The starting design is a 70-residue minibinder that lays two helices against a lipoprotein target. All structures and outcomes described here come from computation, and none has been measured in an experiment.

Target sequence: MKKLLVIAALLSLTACSKVSIENYEKISVGMEKAELEKVLGSADSCEEKTLHTNCVWGNESKNITVTLVSDRVTLFSKKGL

Starting design: EEEEEEEEDIIIEVMKTIADIIAEAIKKARRALRDGRSPREVLRELREIIAALAINMKRLFENLEEEEED

Computed backbone of the complex, before any changes:
């Protein structure tokens, strides 16, 4: 019983840890947002502007930032990875 | 002998992807102007998108140089 609760908590934390160099290397220009979210999970934040959207995964010290135009990856960058 | 064609196909596909993104940005820009958005604001965002694409081209160029040394 207690071991199952600890395992469930750890799995929840690891699901939020998709920000990694391995996953960053799977991103490419032109990738659709749906596919991008299969790789990184749901974005932690997105700022929608008139022509493009900037989405961020991670925190200030370790993150991946992606710029999307019409749901297509236009730029991607990393920090701390 | 035929390996050069594969590299040309990759470059052409990258160029097509970039062109598609630019075309989509222009379509969104036309809609935004029709909806009454400031032309200055629209051009500023378009410039940002073009700058982002230029960064991607620079990255591709650098990767090709590293492979040539091998």
């Amino acid at each position: 019983m207690k071991k199952l609760l600890v395992i469930a908590a750890l799995l929840s934390l690891t699901a939020c840890s998709k920000v990694s160099i391995e996953n960053y290397e799977k991103i490419s220009v032109g990738m659709e947002k749906a596919e991008l979210e299969k790789v990184l999970g749901s974005a932690d934040s997105c700022e929608e502007k008139t022509l493009h959207t900037n989405c961020v995964w991670g925190n200030e010290s370790k993150n991946i930032t992606v710029t999307l135009v019409s749901d297509r990856v236009t730029l991607f960058s990393k920090k701390g990875l | 002998e035929e390996e050069e064609e594969e590299e040309e196909d990759i470059i052409i596909e990258v160029m097509k992807t970039i062109a598609d993104i630019i075309a989509e940005a222009i379509k969104k820009a036309r809609r935004a102007l029709r909806d009454g958005r400031s032309p200055r604001e629209v051009l500023r965002e378009l410039r940002e998108i073009i700058a982002a694409l230029a960064i991607n081209m620079k990255r591709l160029f650098e990767n090709l140089e590293e492979e040539e040394e091998d």

From the binder's first helix, T17 rests against target V29, I21 against target V69 and T74, and E24 against target S70. Binder K28 lies along target L51 and S70, binder A29 also meets L51, and binder D20 forms a salt bridge with target R72.

On the second helix, E45 hydrogen-bonds to the target loop spanning K49 to H52, while I49 covers target L51, H52 and V69. Binder A52, L53 and I55 lie over a target strand at T74 and L75. Binder N56 touches target V29 and hydrogen-bonds to the backbone of target T74, and binder R59 bonds to the backbone of target F76.

Each variant is made by mutating the reference, the best design so far, and is compared with it.

## Variant 1: position 28

K28->P is predicted to destabilize the complex. The lysine lies against target L51 and S70, whereas the proline variant cannot be placed reliably on the target. Proline lacks a backbone amide hydrogen, so it probably disturbs the first helix as well as removing a long contacting side chain.

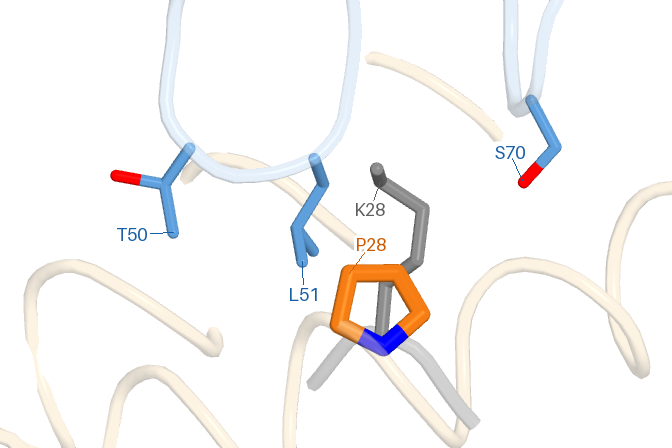
K28->P near target T50, L51 and S70, with the old side chain in gray, the new one in orange and target residues in blue. Throughout, dashed lines are the polar contacts of just the one model drawn; a bond that most other predictions lack is treated as absent in the text.

## Variant 2: positions 17, 24 and 49

The variant T17->V/E24->S/I49->Y ranks far lower and has no dependable binding pose. The original residues meet target V29, S70 and the L51/H52/V69 patch, respectively. Tyrosine may be too large for the space isoleucine fills, and serine may fall short of target S70, but the effects cannot be separated.

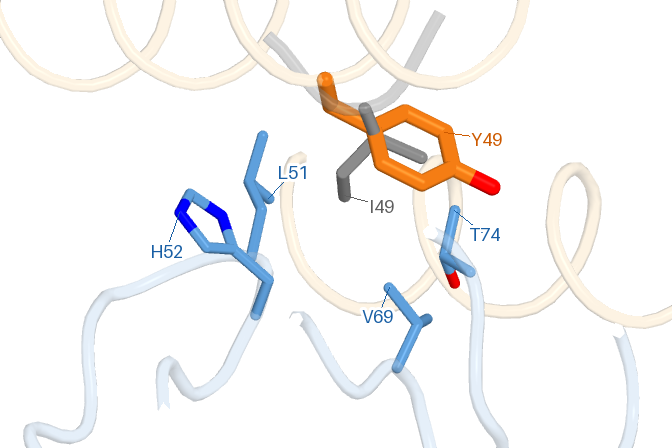
I49->Y with target L51, H52, V69 and T74.

## Variant 3: positions 25, 28 and 42

A25->G/K28->E/V42->T is predicted to destabilize the complex severely. All three original residues lie near target L51, although A25 and V42 only graze it. The variant's placement is uncertain. Glycine may loosen the helix, while glutamate and threonine offer less nonpolar surface to the target leucine.

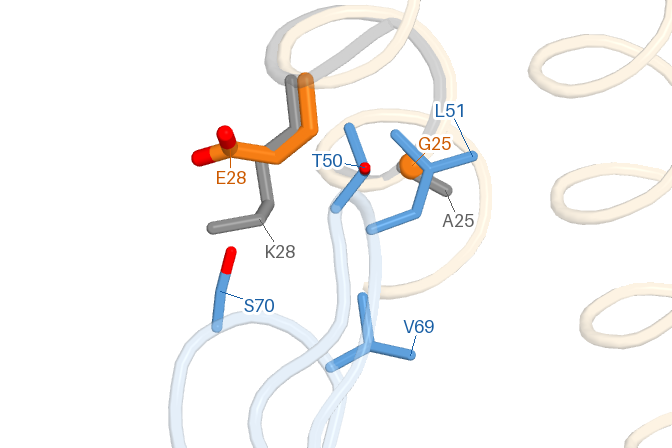
K28->E and A25->G with target T50, L51, V69 and S70.

## Variant 4: positions 29, 45 and 48

With A29->R/E45->R/E48->D, the design falls far below the reference, and no trustworthy pose emerges. Binder A29 sits against target L51, and binder E48 brushes target H52. Binder E45 accepts hydrogen bonds from the loop carrying these target residues. Arginine is a donor and cannot fill that role, a plausible cause of the drop, though not an isolated one.

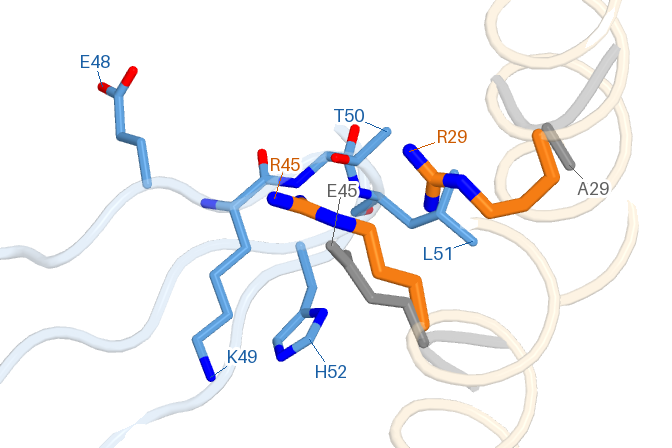
E45->R and A29->R, with the variant laid onto the earlier design's pose, beside target E48, K49, T50, L51 and H52.

## Variant 5: position 42

V42->F ranks lower. Valine only skims target L51, and phenylalanine makes fuller contact with both L51 and T50. However, binder A29 loses its own contact with L51, suggesting that the ring gains its place at the expense of existing packing.

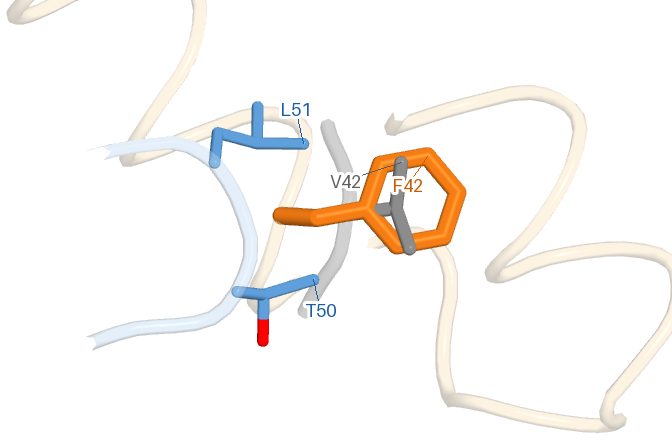
V42->F with target T50 and L51.

## Variant 6: positions 25, 29 and 41

A25->E/A29->M/E41->I is predicted to make the complex less stable, and its binding pose is unresolved. In the reference, both alanines face target L51, with A25 also close to target V69, while E41 has no lasting target contact. Longer side chains may crowd this patch, and the new glutamate would bring charge to a nonpolar surface.

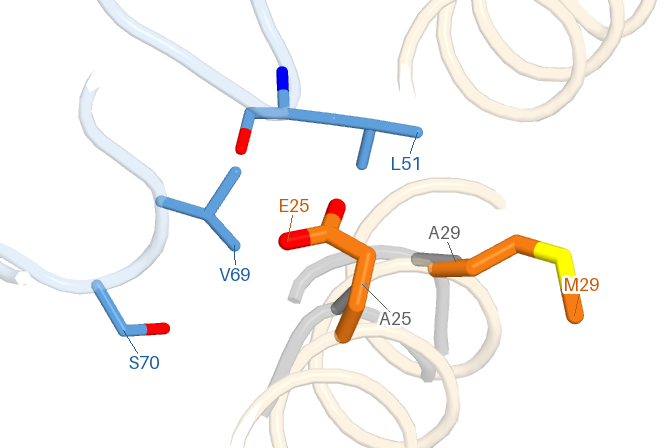
A25->E and A29->M with target L51, V69 and S70.

## Variant 7: positions 20, 24 and 45

The conservative set D20->E/E24->Q/E45->D also ranks lower. Binder E20 keeps the salt bridge to target R72, and Q24 stays against target S70. Binder D45 still bonds to the backbone of target T50 and L51, but loses the side-chain hydrogen bonds to T50 and H52 and the contact with K49. Although binder E48 now bonds to H52, the shorter reach of aspartate is the likeliest weakness.

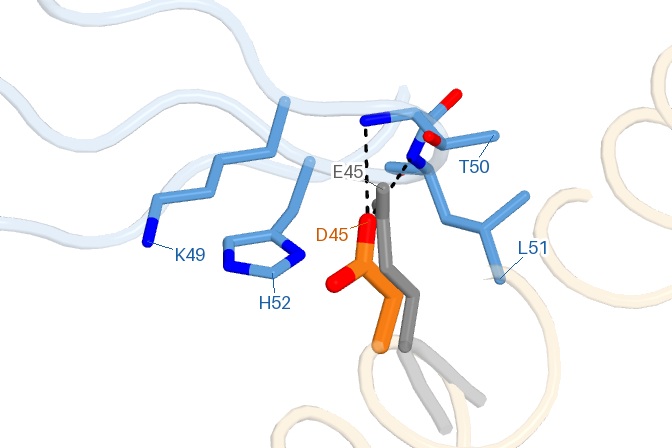
E45->D with target K49, T50, L51 and H52.

## Variant 8: positions 21, 52 and 53

A large predicted destabilization follows from I21->Y/A52->F/L53->F. The original side chains fit against target V69, T74 and L75, but the variant finds no convincing placement. Three aromatic rings together may be more than this strand surface can accommodate.

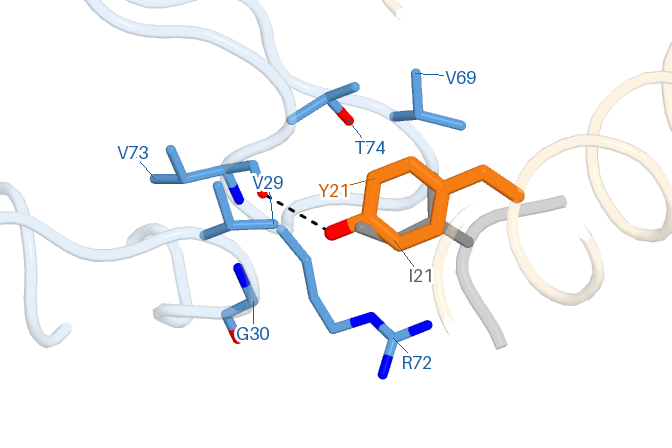
I21->Y with target V29, G30, V69, R72, V73 and T74.

## Variant 9: position 59

R59->Q is predicted to destabilize the complex. Arginine hydrogen-bonds to the backbone of target F76, whereas glutamine makes no persistent contact, and binder I55 also loses touch with target L75. The long arginine side chain appears to tether this end of the helix.

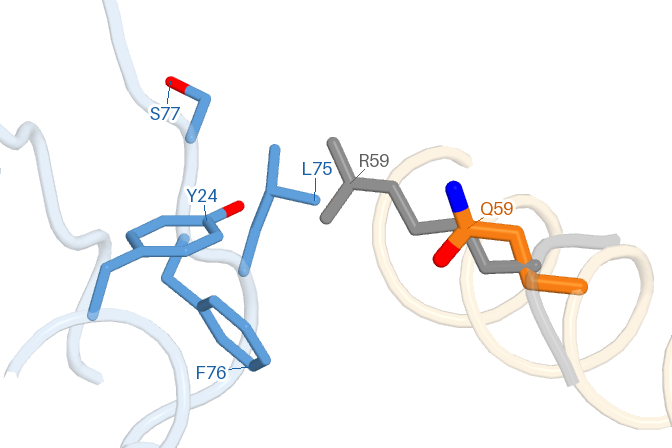
R59->Q with target Y24, L75, F76 and S77.

## Variant 10: positions 14, 28 and 37

V14->Q/K28->L/R37->Q ranks higher and becomes the reference. Binder L28 gives up lysine's contact with target S70 but keeps the one with L51. Binder Q14 newly brushes target V29, and Q37, in the connecting loop, grazes target T50 as arginine did. Binder E45 gains a hydrogen bond to the backbone of target H52. Pairing leucine with leucine is chemically favorable, but the credit belongs to the three mutations together.

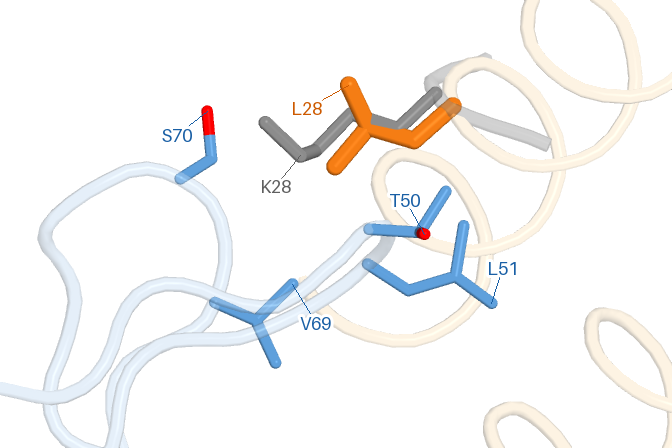
K28->L with target T50, L51, V69 and S70.

## Variant 11: position 56

N56->S is predicted to stabilize the complex and is carried into the new reference. Serine keeps the hydrogen bond to the backbone of target T74 while dropping asparagine's contact with target V29. The smaller side chain may make the same bond with less crowding, or with less polar surface against the valine.

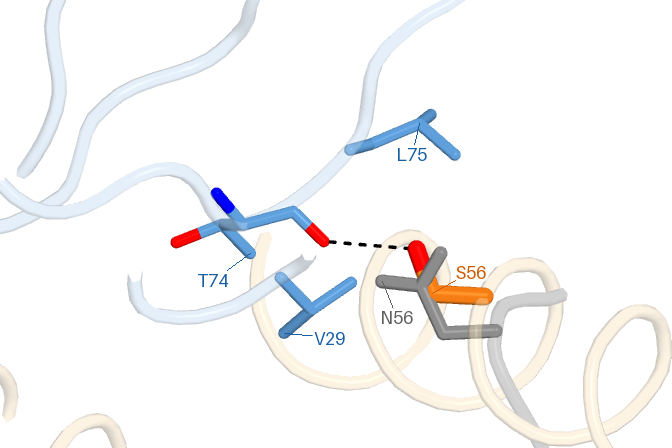
N56->S with target V29, T74 and L75.

## Variant 12: positions 14, 45 and 55

Q14->Y/E45->S/I55->V ranks below the reference. Binder Y14 makes firmer contact with target V29, and V55 still meets target L75. Binder S45 bonds to the L51 backbone and H52 side chain of the target, but loses the backbone bonds to T50 and H52. New contacts from binder V42 to L51 and binder E48 to H52 apparently do not compensate. As with aspartate, a shorter residue at position 45 seems to hold the loop less well.

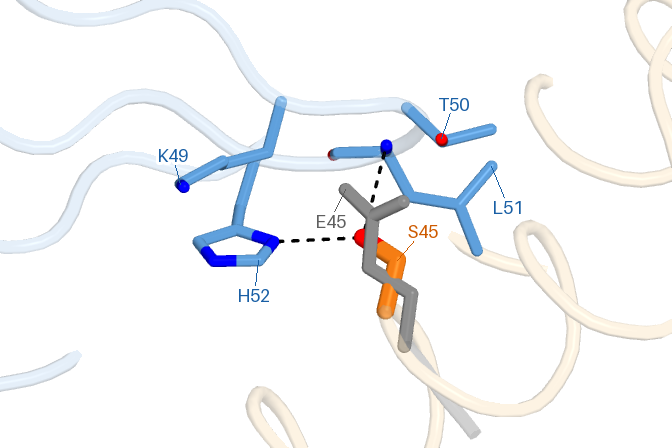
E45->S with target K49, T50, L51 and H52.

## Variant 13: positions 29, 37 and 55

The prediction for A29->V/Q37->E/I55->D is a less stable complex. Binder V29 preserves the contact with target L51. In the current reference, Q37 hydrogen-bonds to target T50, but E37 only comes close to it. Binder D55 retains little of isoleucine's contact with target L75, a hydrophobic partner poorly suited to a carboxylate. Either loss could contribute.

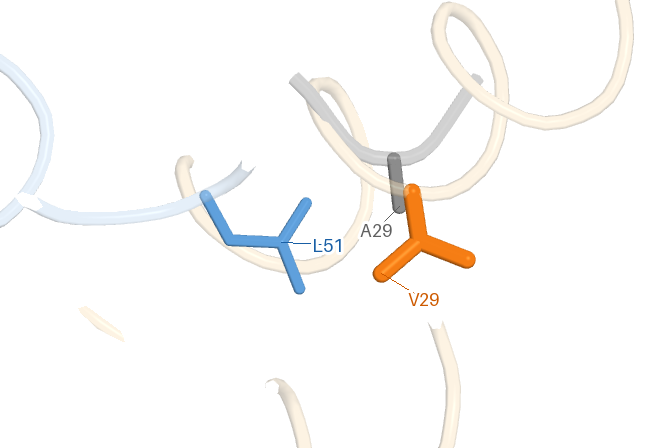
A29->V with target L51.

## Variant 14: positions 29, 37 and 59

A29->W/Q37->Y/R59->M ranks much lower. Despite its size, binder W29 makes less contact with target L51 than alanine does. Binder Y37 leans on target T50 without the hydrogen bond, M59 loses the link to target F76, and binder D20 loses its salt bridge to target R72. Binder E45 gains a bond to target T50, and binder E48 engages target K49 and H52, but these gains seem too small to offset the losses.

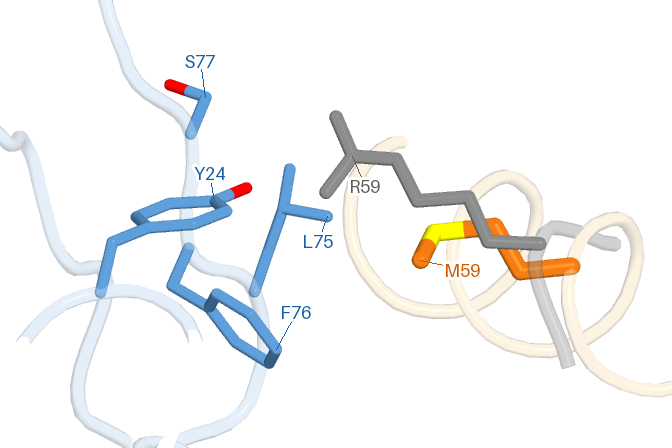
R59->M with target Y24, L75, F76 and S77.

## Variant 15: positions 24, 28 and 59

E24->Y/L28->M/R59->F is predicted to destabilize the complex sharply. Binder Y24 reaches target V69 as well as S70, but M28 retains only a slight contact with target L51, and F59 has no regular partner. All three replacements for R59 lose the bond to target F76 and appear in lower-ranking variants, although only glutamine is tested alone.

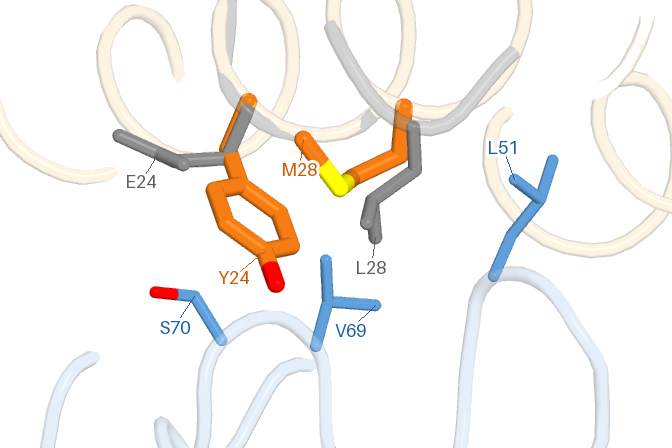
E24->Y and L28->M, with the old binder laid onto the new pose, beside target L51, V69 and S70.

## Variant 16: positions 1, 2 and 61

E1->S/E2->S/F61->G ranks higher and becomes the reference. None of these binder positions has a sustained target contact before or after mutation, so the interface contacts do not explain the gain.

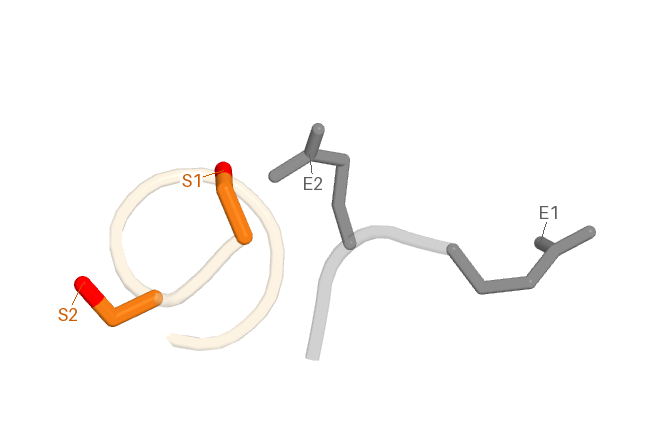
E1->S and E2->S, with the old binder laid onto the new pose and no target residue near enough to be drawn.

## The resulting design

Variant 16 is the best design overall, combining E1->S/E2->S/V14->Q/K28->L/R37->Q/N56->S/F61->G.

Final design: SSEEEEEEDIIIEQMKTIADIIAEAIKLARRALRDGQSPREVLRELREIIAALAISMKRLGENLEEEEED

It ranks far higher than the start, and its interface is predicted with confidence. Most original contacts persist. In addition, binder E24 hydrogen-bonds to target S70, binder I21 reaches target R72, and binder L46 joins the packing around target L51.

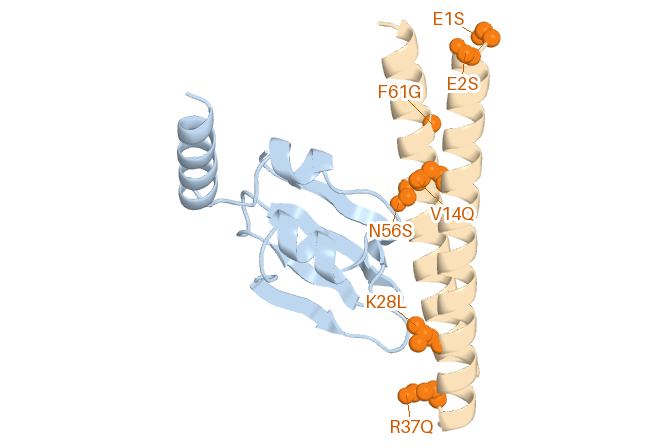
The whole final complex, with the target in pale blue, the binder in pale orange and side chains that differ from the start as orange spheres.

## What this target wants from a binder

The predictions favor aliphatic side chains of modest size over the target's hydrophobic patches. Binder L28, A29, L46 and I49 surround target L51, while I21, A52, L53 and I55 cover target V69, T74 and L75.

They also favor polar groups with the right reach: glutamate at binder position 45 for the target's T50 to H52 loop, a small serine at 56 for the T74 backbone, and arginine at 59 for the F76 backbone. An acidic residue at binder position 20 pairs with target R72. The preferences at 56 and 59 are the clearest, because single mutations isolate them.

The predictions disfavor proline at position 28, phenylalanine at 42 and glutamine at 59. Combined mutations also argue, less directly, against shortening E45 or reversing its charge, placing charges against target L51 or L75, and crowding the interface with aromatic rings.